# Fitting a minibinder to a Thermotoga YvlB domain protein

The target is a YvlB N-terminal domain-containing protein from Thermotoga sp., and the sequence used here may be just one domain of it. Its binding site spans helices, strands and loops, with many nonpolar side chains and a scattering of charged ones.

Target sequence: MKNEEIMKILKMIEDHKISAQEGMELIDSLEMQKEKKENVKKVLKIMVFDKQKSQRAADITIPFKLATLAFKFIPQDALKEMDKEGMSREDLLEMLKSTEIPDLLKVDTDQYHVEISIERV

Starting binder, 67 residues in three helices: SKIKKIFKIFIKSAKKSKSPVLRAIADAFERVYDRIMEEEEEEDEEEEEELLLKMLEILIILMPISS

A model of the two together, with the target as the first chain:
Amino acid sequence: MKNEEIMKILKMIEDHKISAQEGMELIDSLEMQKEKKENVKKVLKIMVFDKQKSQRAADITIPFKLATLAFKFIPQDALKEMDKEGMSREDLLEMLKSTEIPDLLKVDTDQYHVEISIERV
Amino acid sequence: SKIKKIFKIFIKSAKKSKSPVLRAIADAFERVYDRIMEEEEEEDEEEEEELLLKMLEILIILMPISS
Repeated sequence: MKNEEIMKILKMIEDHKISAQEGMELIDSLEMQKEKKENVKKVLKIMVFDKQKSQRAADITIPFKLATLAFKFIPQDALKEMDKEGMSREDLLEMLKSTEIPDLLKVDTDQYHVEISIERV
Repeated sequence: SKIKKIFKIFIKSAKKSKSPVLRAIADAFERVYDRIMEEEEEEDEEEEEELLLKMLEILIILMPISS
């Protein structure tokens, strides 16, 4: 629990900058988010199975917080091609805001079986 | 549709990756895309576009890690 943040909210109530109810809602939201972070460590897991070789080609685990940084590192060649279609990085971010990575995505083709999941550890 | 064009841009970029794993994922996602475009049963274009967006987001996440 981050007492420092709660104290800031309480000071805002004391100073009459927000109501007691508004302060309670902020504290509830903060505790839900912090409890979620402290109790849950999310990873993105990717498994690729090569059907032709009957072997697992890859098993990758990525800390989910690193996934949120990926938008800063879009390859320049992709950005240039996007610009030709009239799409900026901001446009791409807006298009993806309404989409969440699924808890489980399975893609099955004649060559590969791909499973992508968000796991809590 | 812009979603389909953007998806193919990122597929092309991913297939140039030095990572065999990223190339395999890009190949699998491209095959899903091809099947979606070929099927007459595209009754719900919105649902198909949502799947493309999810695959696109995954590609974007993986590209920096695999370079």

All structures and binding outcomes here come from computation rather than measurement. Each variant is built on the baseline, the best design so far, and compared with it. Substitutions always refer to the binder.

## The second and third binder helices

What's the likely effect of I3V, F29I and L53M together? A predicted loss in binding, so the baseline stays. Beforehand, binder Phe29 rests on target Val107 and Ile116, binder Leu53 meets target Met95, Leu96 and Thr99, and binder Ile3 grazes that same methionine. Reshaping these nonpolar contacts may spoil their fit, but the variant cannot be placed reliably on the target.

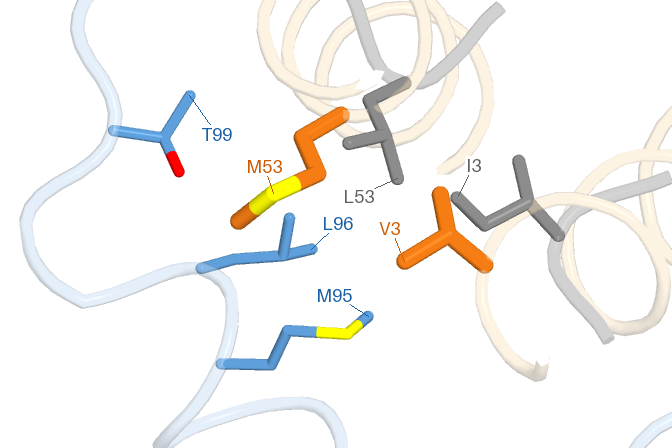
L53M and I3V beside target Met95, Leu96 and Thr99, with old side chains gray, new ones orange and target residues blue. Here and below, any dashes link polar atoms that lie close in one sampled model; the description keeps to bonds found in a majority of the models.

What happens to binding when the binder carries V21I, D27E and I60Y? It is predicted to deteriorate sharply. In the baseline, binder Val21 touches target Ala58, binder Asp27 skims target Gln111 and Tyr112, and binder Ile60 sits against target Phe71 and Leu92. Tyrosine might crowd that nonpolar spot, though no dependable model of the complex emerges to confirm it.

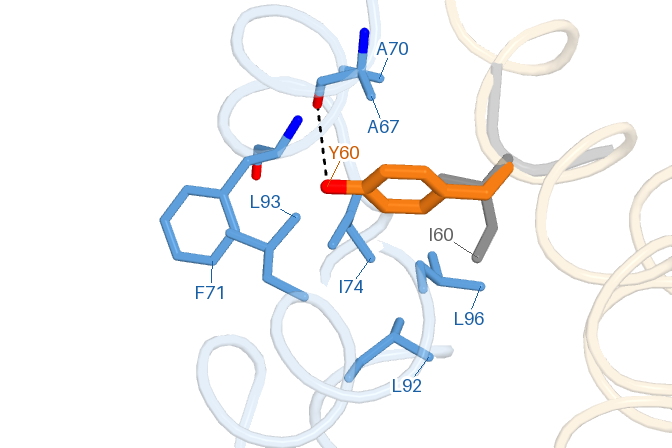
I60Y among target Ala70, Phe71, Ile74 and Leu92.

Tighter or looser binding after A24E? Looser, by prediction. Binder Ala24 lies against target Tyr112, while the glutamate variant finds no convincing placement. This particular baseline may accommodate the longer, charged side chain poorly, but the contacts do not show why.

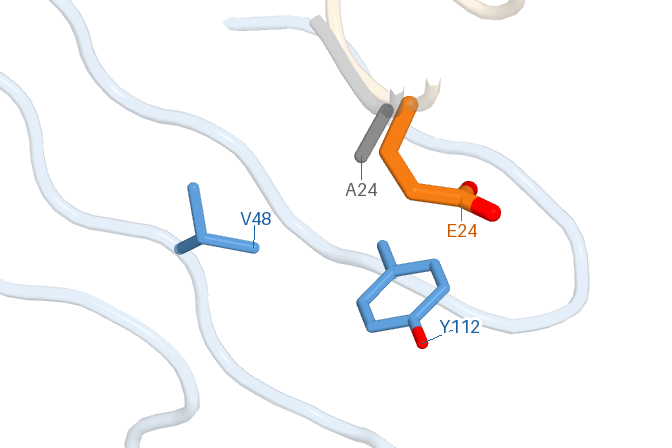
A24E beside target Val48 and Tyr112.

Is the E57I variant a stronger binder? Yes, it is predicted to be stronger, and it becomes the baseline. Binder Glu57 holds a carboxylate near target Leu96 and Ile101, whose side chains cannot pair with a charge. Isoleucine keeps both contacts and adds target Thr99, although binder Leu53 lets go of target Leu96. The gain plausibly comes from no longer stripping water from a charged group.

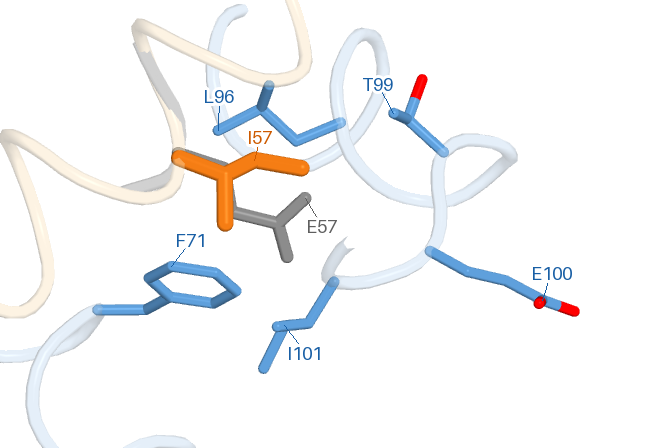
E57I beside target Leu96, Thr99 and Ile101.

## Against the target's helices

After I9M and I60F, does the binder hold the target more or less avidly? Far less avidly, the prediction suggests, with no trustworthy bound structure. Binder Ile9 ordinarily meets target Ala78, Glu81 and Met82, and binder Ile60 meets target Ala70 and Phe71. A ring at binder position 60 again accompanies a large loss, this time without a hydroxyl, which points tentatively to shape. I9M may also contribute.

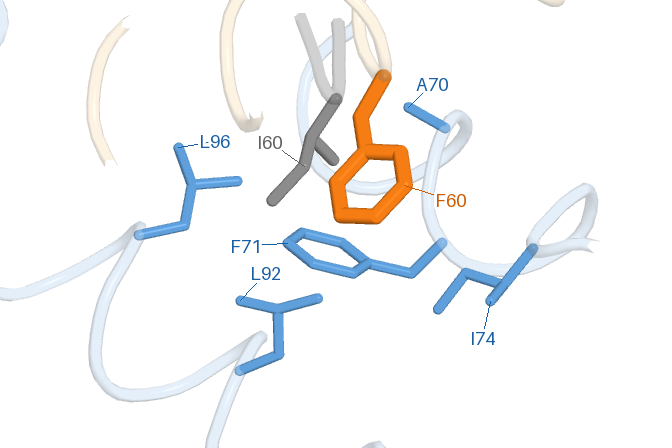
I60F among target Ala70, Phe71, Ile74 and Leu92.

Evaluate I57L: better binder, worse binder, or equivalent? Worse, as computed. Leucine keeps target Thr99 and Ile101 but trades Leu96 for Phe71. Binder Leu53 and Leu56 pick up target Leu96, while binder Ile3 loses target Met95. Since leucine and isoleucine are equal in size, their different branching probably alters how the neighbors settle.

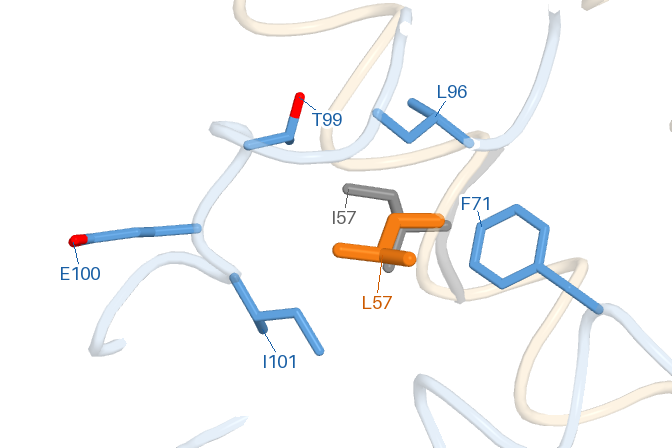
I57L beside target Phe71, Leu96, Thr99 and Ile101.

What's the likely effect of D27N, I61L and S67R? A loss in binding is expected. Binder Ile61 touches target Leu44, Ala67 and Ile101, and leucine gives up the last of these. Binder Asn27 has no lasting partner, whereas binder Arg67 gains target Phe73. The lost nonpolar packing may outweigh that new contact at the chain's end, though the three effects cannot be separated.

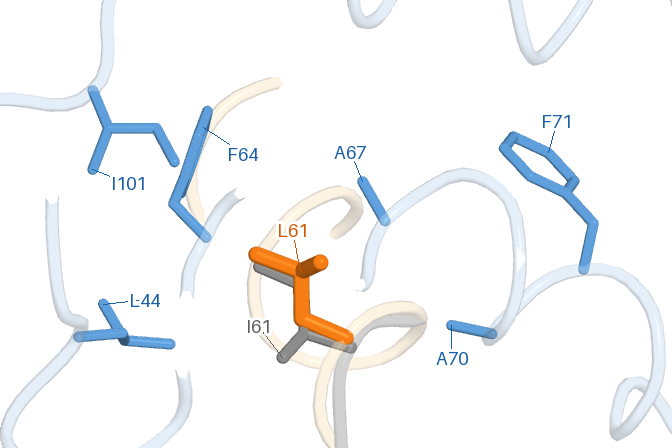
I61L among target Leu44, Ala67 and Ile101.

What happens to binding when the binder carries K5H and F10K? Predicted binding deteriorates greatly, and the variant's placement becomes uncertain. Binder Lys5 forms a salt bridge with target Glu85, which a mostly neutral histidine would struggle to keep. Binder Phe10 nestles among target Ile74, Ala78, Met82 and Leu92, where lysine would bring a charge into oily surroundings. Either change could be costly.

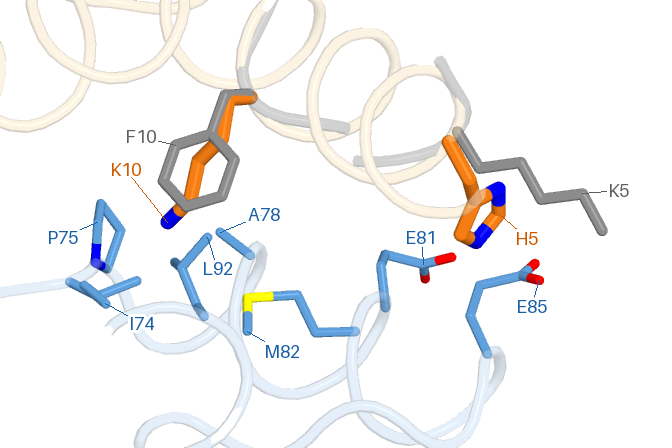
F10K and K5H, overlaid on the baseline's pose, near target Ile74, Met82 and Glu85.

Tighter or looser binding after I3L? Neither, really, in the prediction, so the baseline keeps Ile3. Both side chains touch target Met95, whose flexibility may let it suit either shape.

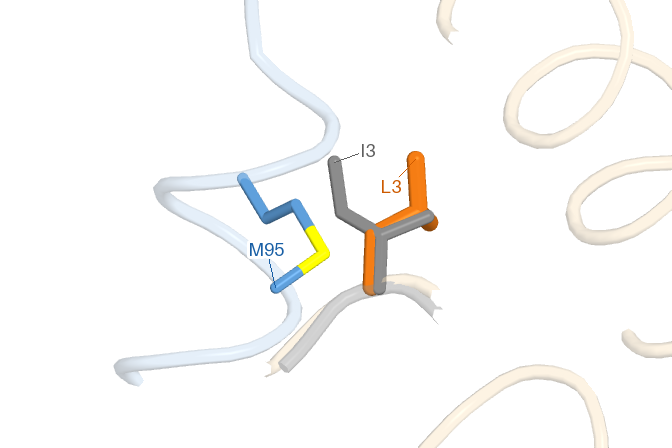
I3L beside target Met95.

## Along the third binder helix

Is the variant with P20K, L51Y and K54L a stronger binder? Yes, it is modelled as stronger, and all three substitutions enter the baseline. Where binder Leu51 only brushes target Leu105, tyrosine lies against both Leu105 and Pro102. Binder Leu54 keeps lysine's contact with target Pro102 and adds Ile101 and Ile116. Binder Lys20, replacing a proline with no regular partner, approaches the like charge of target Lys53. Broader nonpolar coverage plausibly outweighs that repulsion, but the credit belongs to the set.

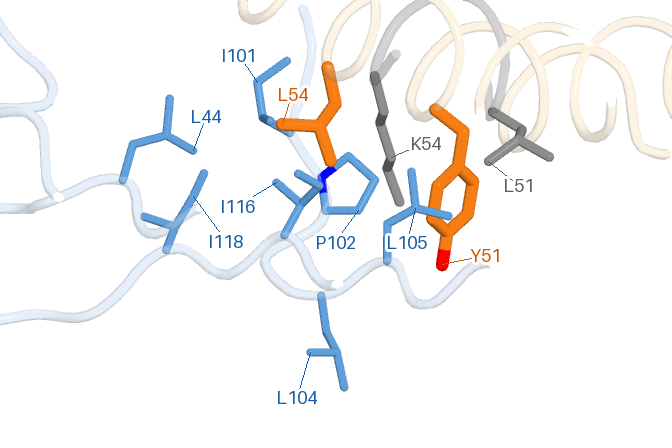
K54L and L51Y beside target Ile101, Pro102, Leu105 and Ile116.

After K2L, L53Y and I60R, is the target bound more or less avidly? Much less avidly, by prediction, and no reliable complex emerges. In the baseline, binder Lys2 hydrogen-bonds to the backbone of target Gly86, binder Leu53 meets target Met95, Thr99 and Ile101, and binder Ile60 meets target Ala70, Phe71 and Ile74. A lost hydrogen bond, a crowded ring and a buried charge are all possible causes.

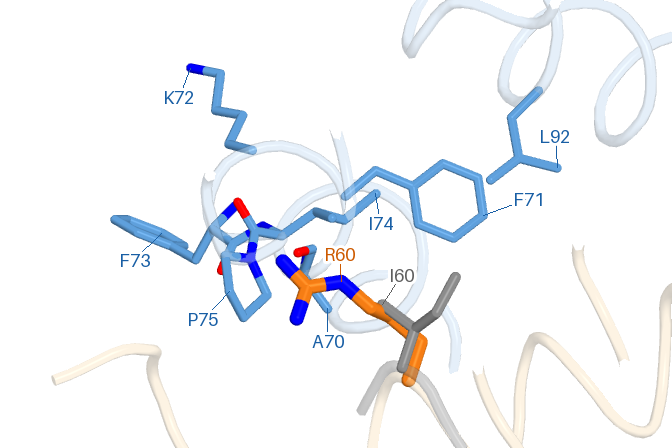
I60R, overlaid on the baseline's pose, near target Ala70, Phe71 and Ile74.

Evaluate I57A with I58V: better, worse, or equivalent? Equivalent in predicted binding, so neither is kept. Binder Ala57 retains target Leu96 but loses Phe71, while binder Val58 adds target Leu44 and Ile46 to the existing Ile116 contact. The changes may offset each other, or shedding the charge at binder position 57 may matter more than filling the space.

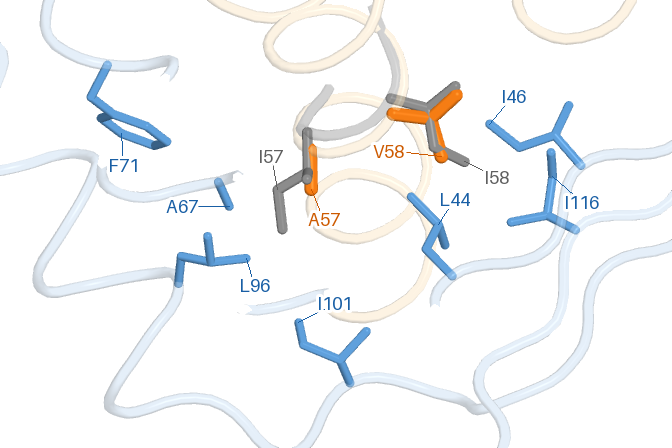
I58V and I57A among target Leu44, Ile46, Phe71, Leu96 and Ile116.

What's the likely effect of E50M and Y51L? A large predicted loss. Binder Met50 touches target Thr99, Glu100 and Pro102, just as glutamate does. Binder Leu51 keeps target Leu105, but both it and binder Leu54 lose target Pro102, and binder Lys2 loses its hydrogen bond. Aromatic rings stack well on proline, so removing the tyrosine is a reasonable suspect, although E50M cannot be cleared.

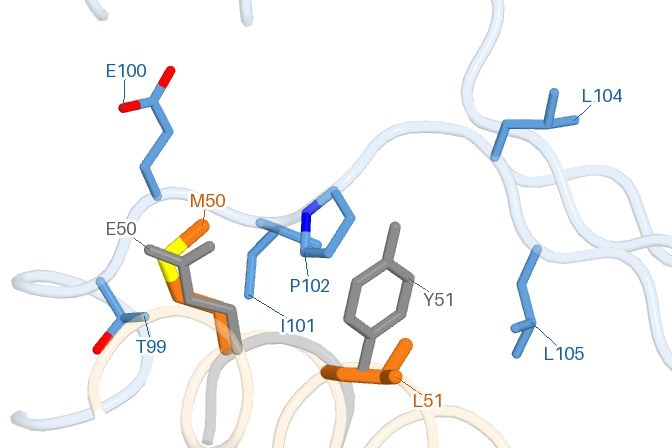
E50M and Y51L beside target Glu100, Pro102 and Leu105.

## The target's strands and neighboring helices

What happens to binding when the binder carries A24I and L62F? It is expected to stay level, and the baseline is unchanged. Binder Ile24 keeps target Tyr112 and adds Val48. Binder Phe62 keeps target Ile46 and reaches the target's Ile60 and Ile62. Extra contacts evidently need not improve a prediction, and these do not reveal why.

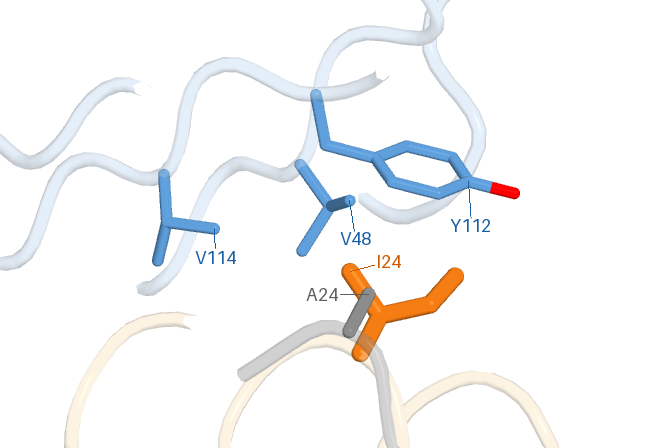
A24I beside target Val48, Tyr112 and Val114.

Tighter or looser binding after A24E with D44S? Tighter, as computed, and both join the baseline. Binder Glu24 leaves alanine's partner, target Tyr112, for target Ala57, despite the like charge of target Asp50 nearby. Binder Asp27 now lies against target Tyr112 and hydrogen-bonds to it. Binder position 44, in a loop, makes no consistent target contact before or after.

Recall that A24E alone lowers predicted binding in the starting design. The difference may come from D44S or from the substitutions adopted since, such as binder Lys20, one helical turn from the glutamate.

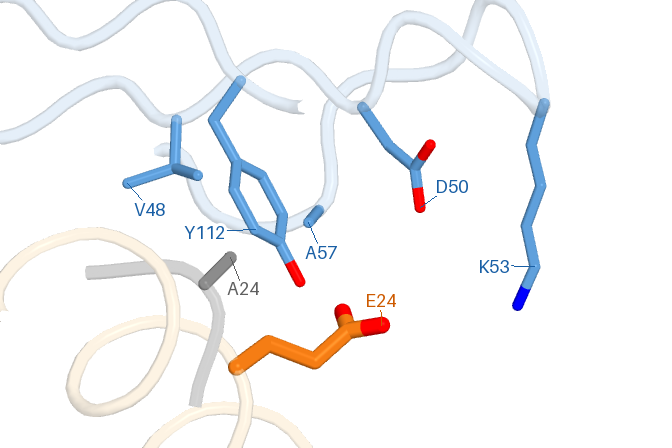
A24E among target Asp50, Lys53, Ala57 and Tyr112.

Is the variant with I58V, I60V and I65Y a stronger binder? No, it is predicted to be far weaker. Binder Val58 still meets target Ile46 and Ile116, binder Val60 still meets target Ala70 and Phe71, and binder position 65 remains without a stable partner. Farther away, binder Glu24 loses target Ala57. Shorter side chains may pack more loosely, but the contacts hardly explain so large a drop.

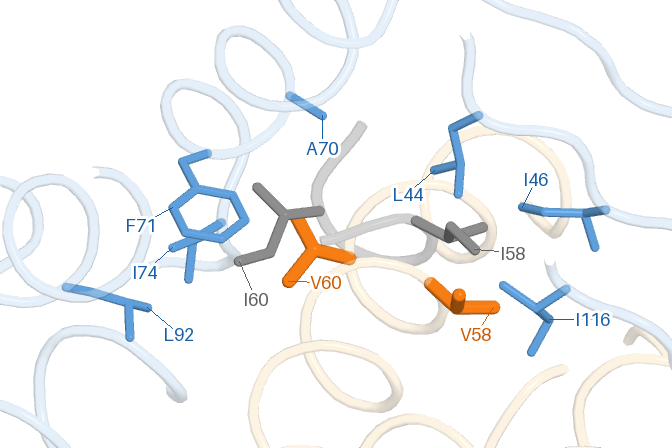
I60V and I58V beside target Ile46, Ala70, Phe71 and Ile116.

## The interface as a whole

The best design overall carries P20K, A24E, D44S, L51Y, K54L and E57I. It is predicted to bind far better than the starting design, and its interface is modelled with confidence.

Final sequence: SKIKKIFKIFIKSAKKSKSKVLREIADAFERVYDRIMEEEEEESEEEEEEYLLLMLIILIILMPISS

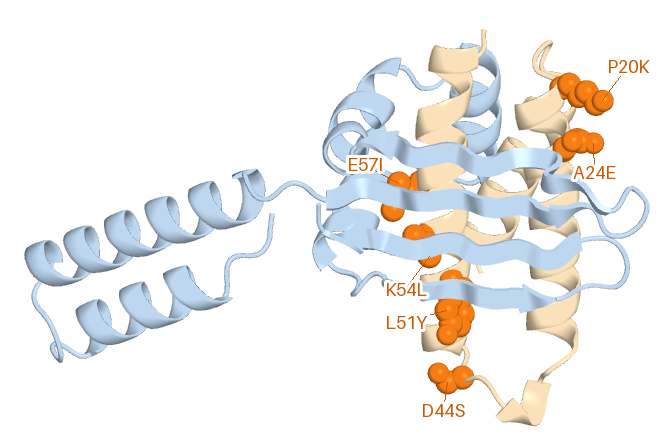
The final complex, with the target pale blue, the binder pale orange and side chains that differ from the start as orange spheres.

So what does this target want? The predictions favor a closely fitted nonpolar face on the third binder helix. That means an aromatic Tyr51 against target Pro102 and Leu105, and uncharged binder Leu54 and Ile57 around target Ile101, with isoleucine preferred to leucine at 57. They also favor keeping binder Ile60 against target Ala70 and Phe71, with binder Ile61 alongside. Every variant replacing binder Ile60 fares far worse, although each carries other substitutions too.

On the other helices, the favored design sets binder Phe10 against target Ile74, Ala78 and Met82, and binder Phe29 against the target's strands. Polar contacts complete the interface: binder Lys5 and Arg31 pair with target Glu85 and Asp110, respectively, and binder Asp27 hydrogen-bonds to target Tyr112. The value of binder Glu24 appears to depend on the rest of the sequence.

The predictions argue against putting charges into the nonpolar patches, resizing binder position 60, and expecting added bulk alone to help.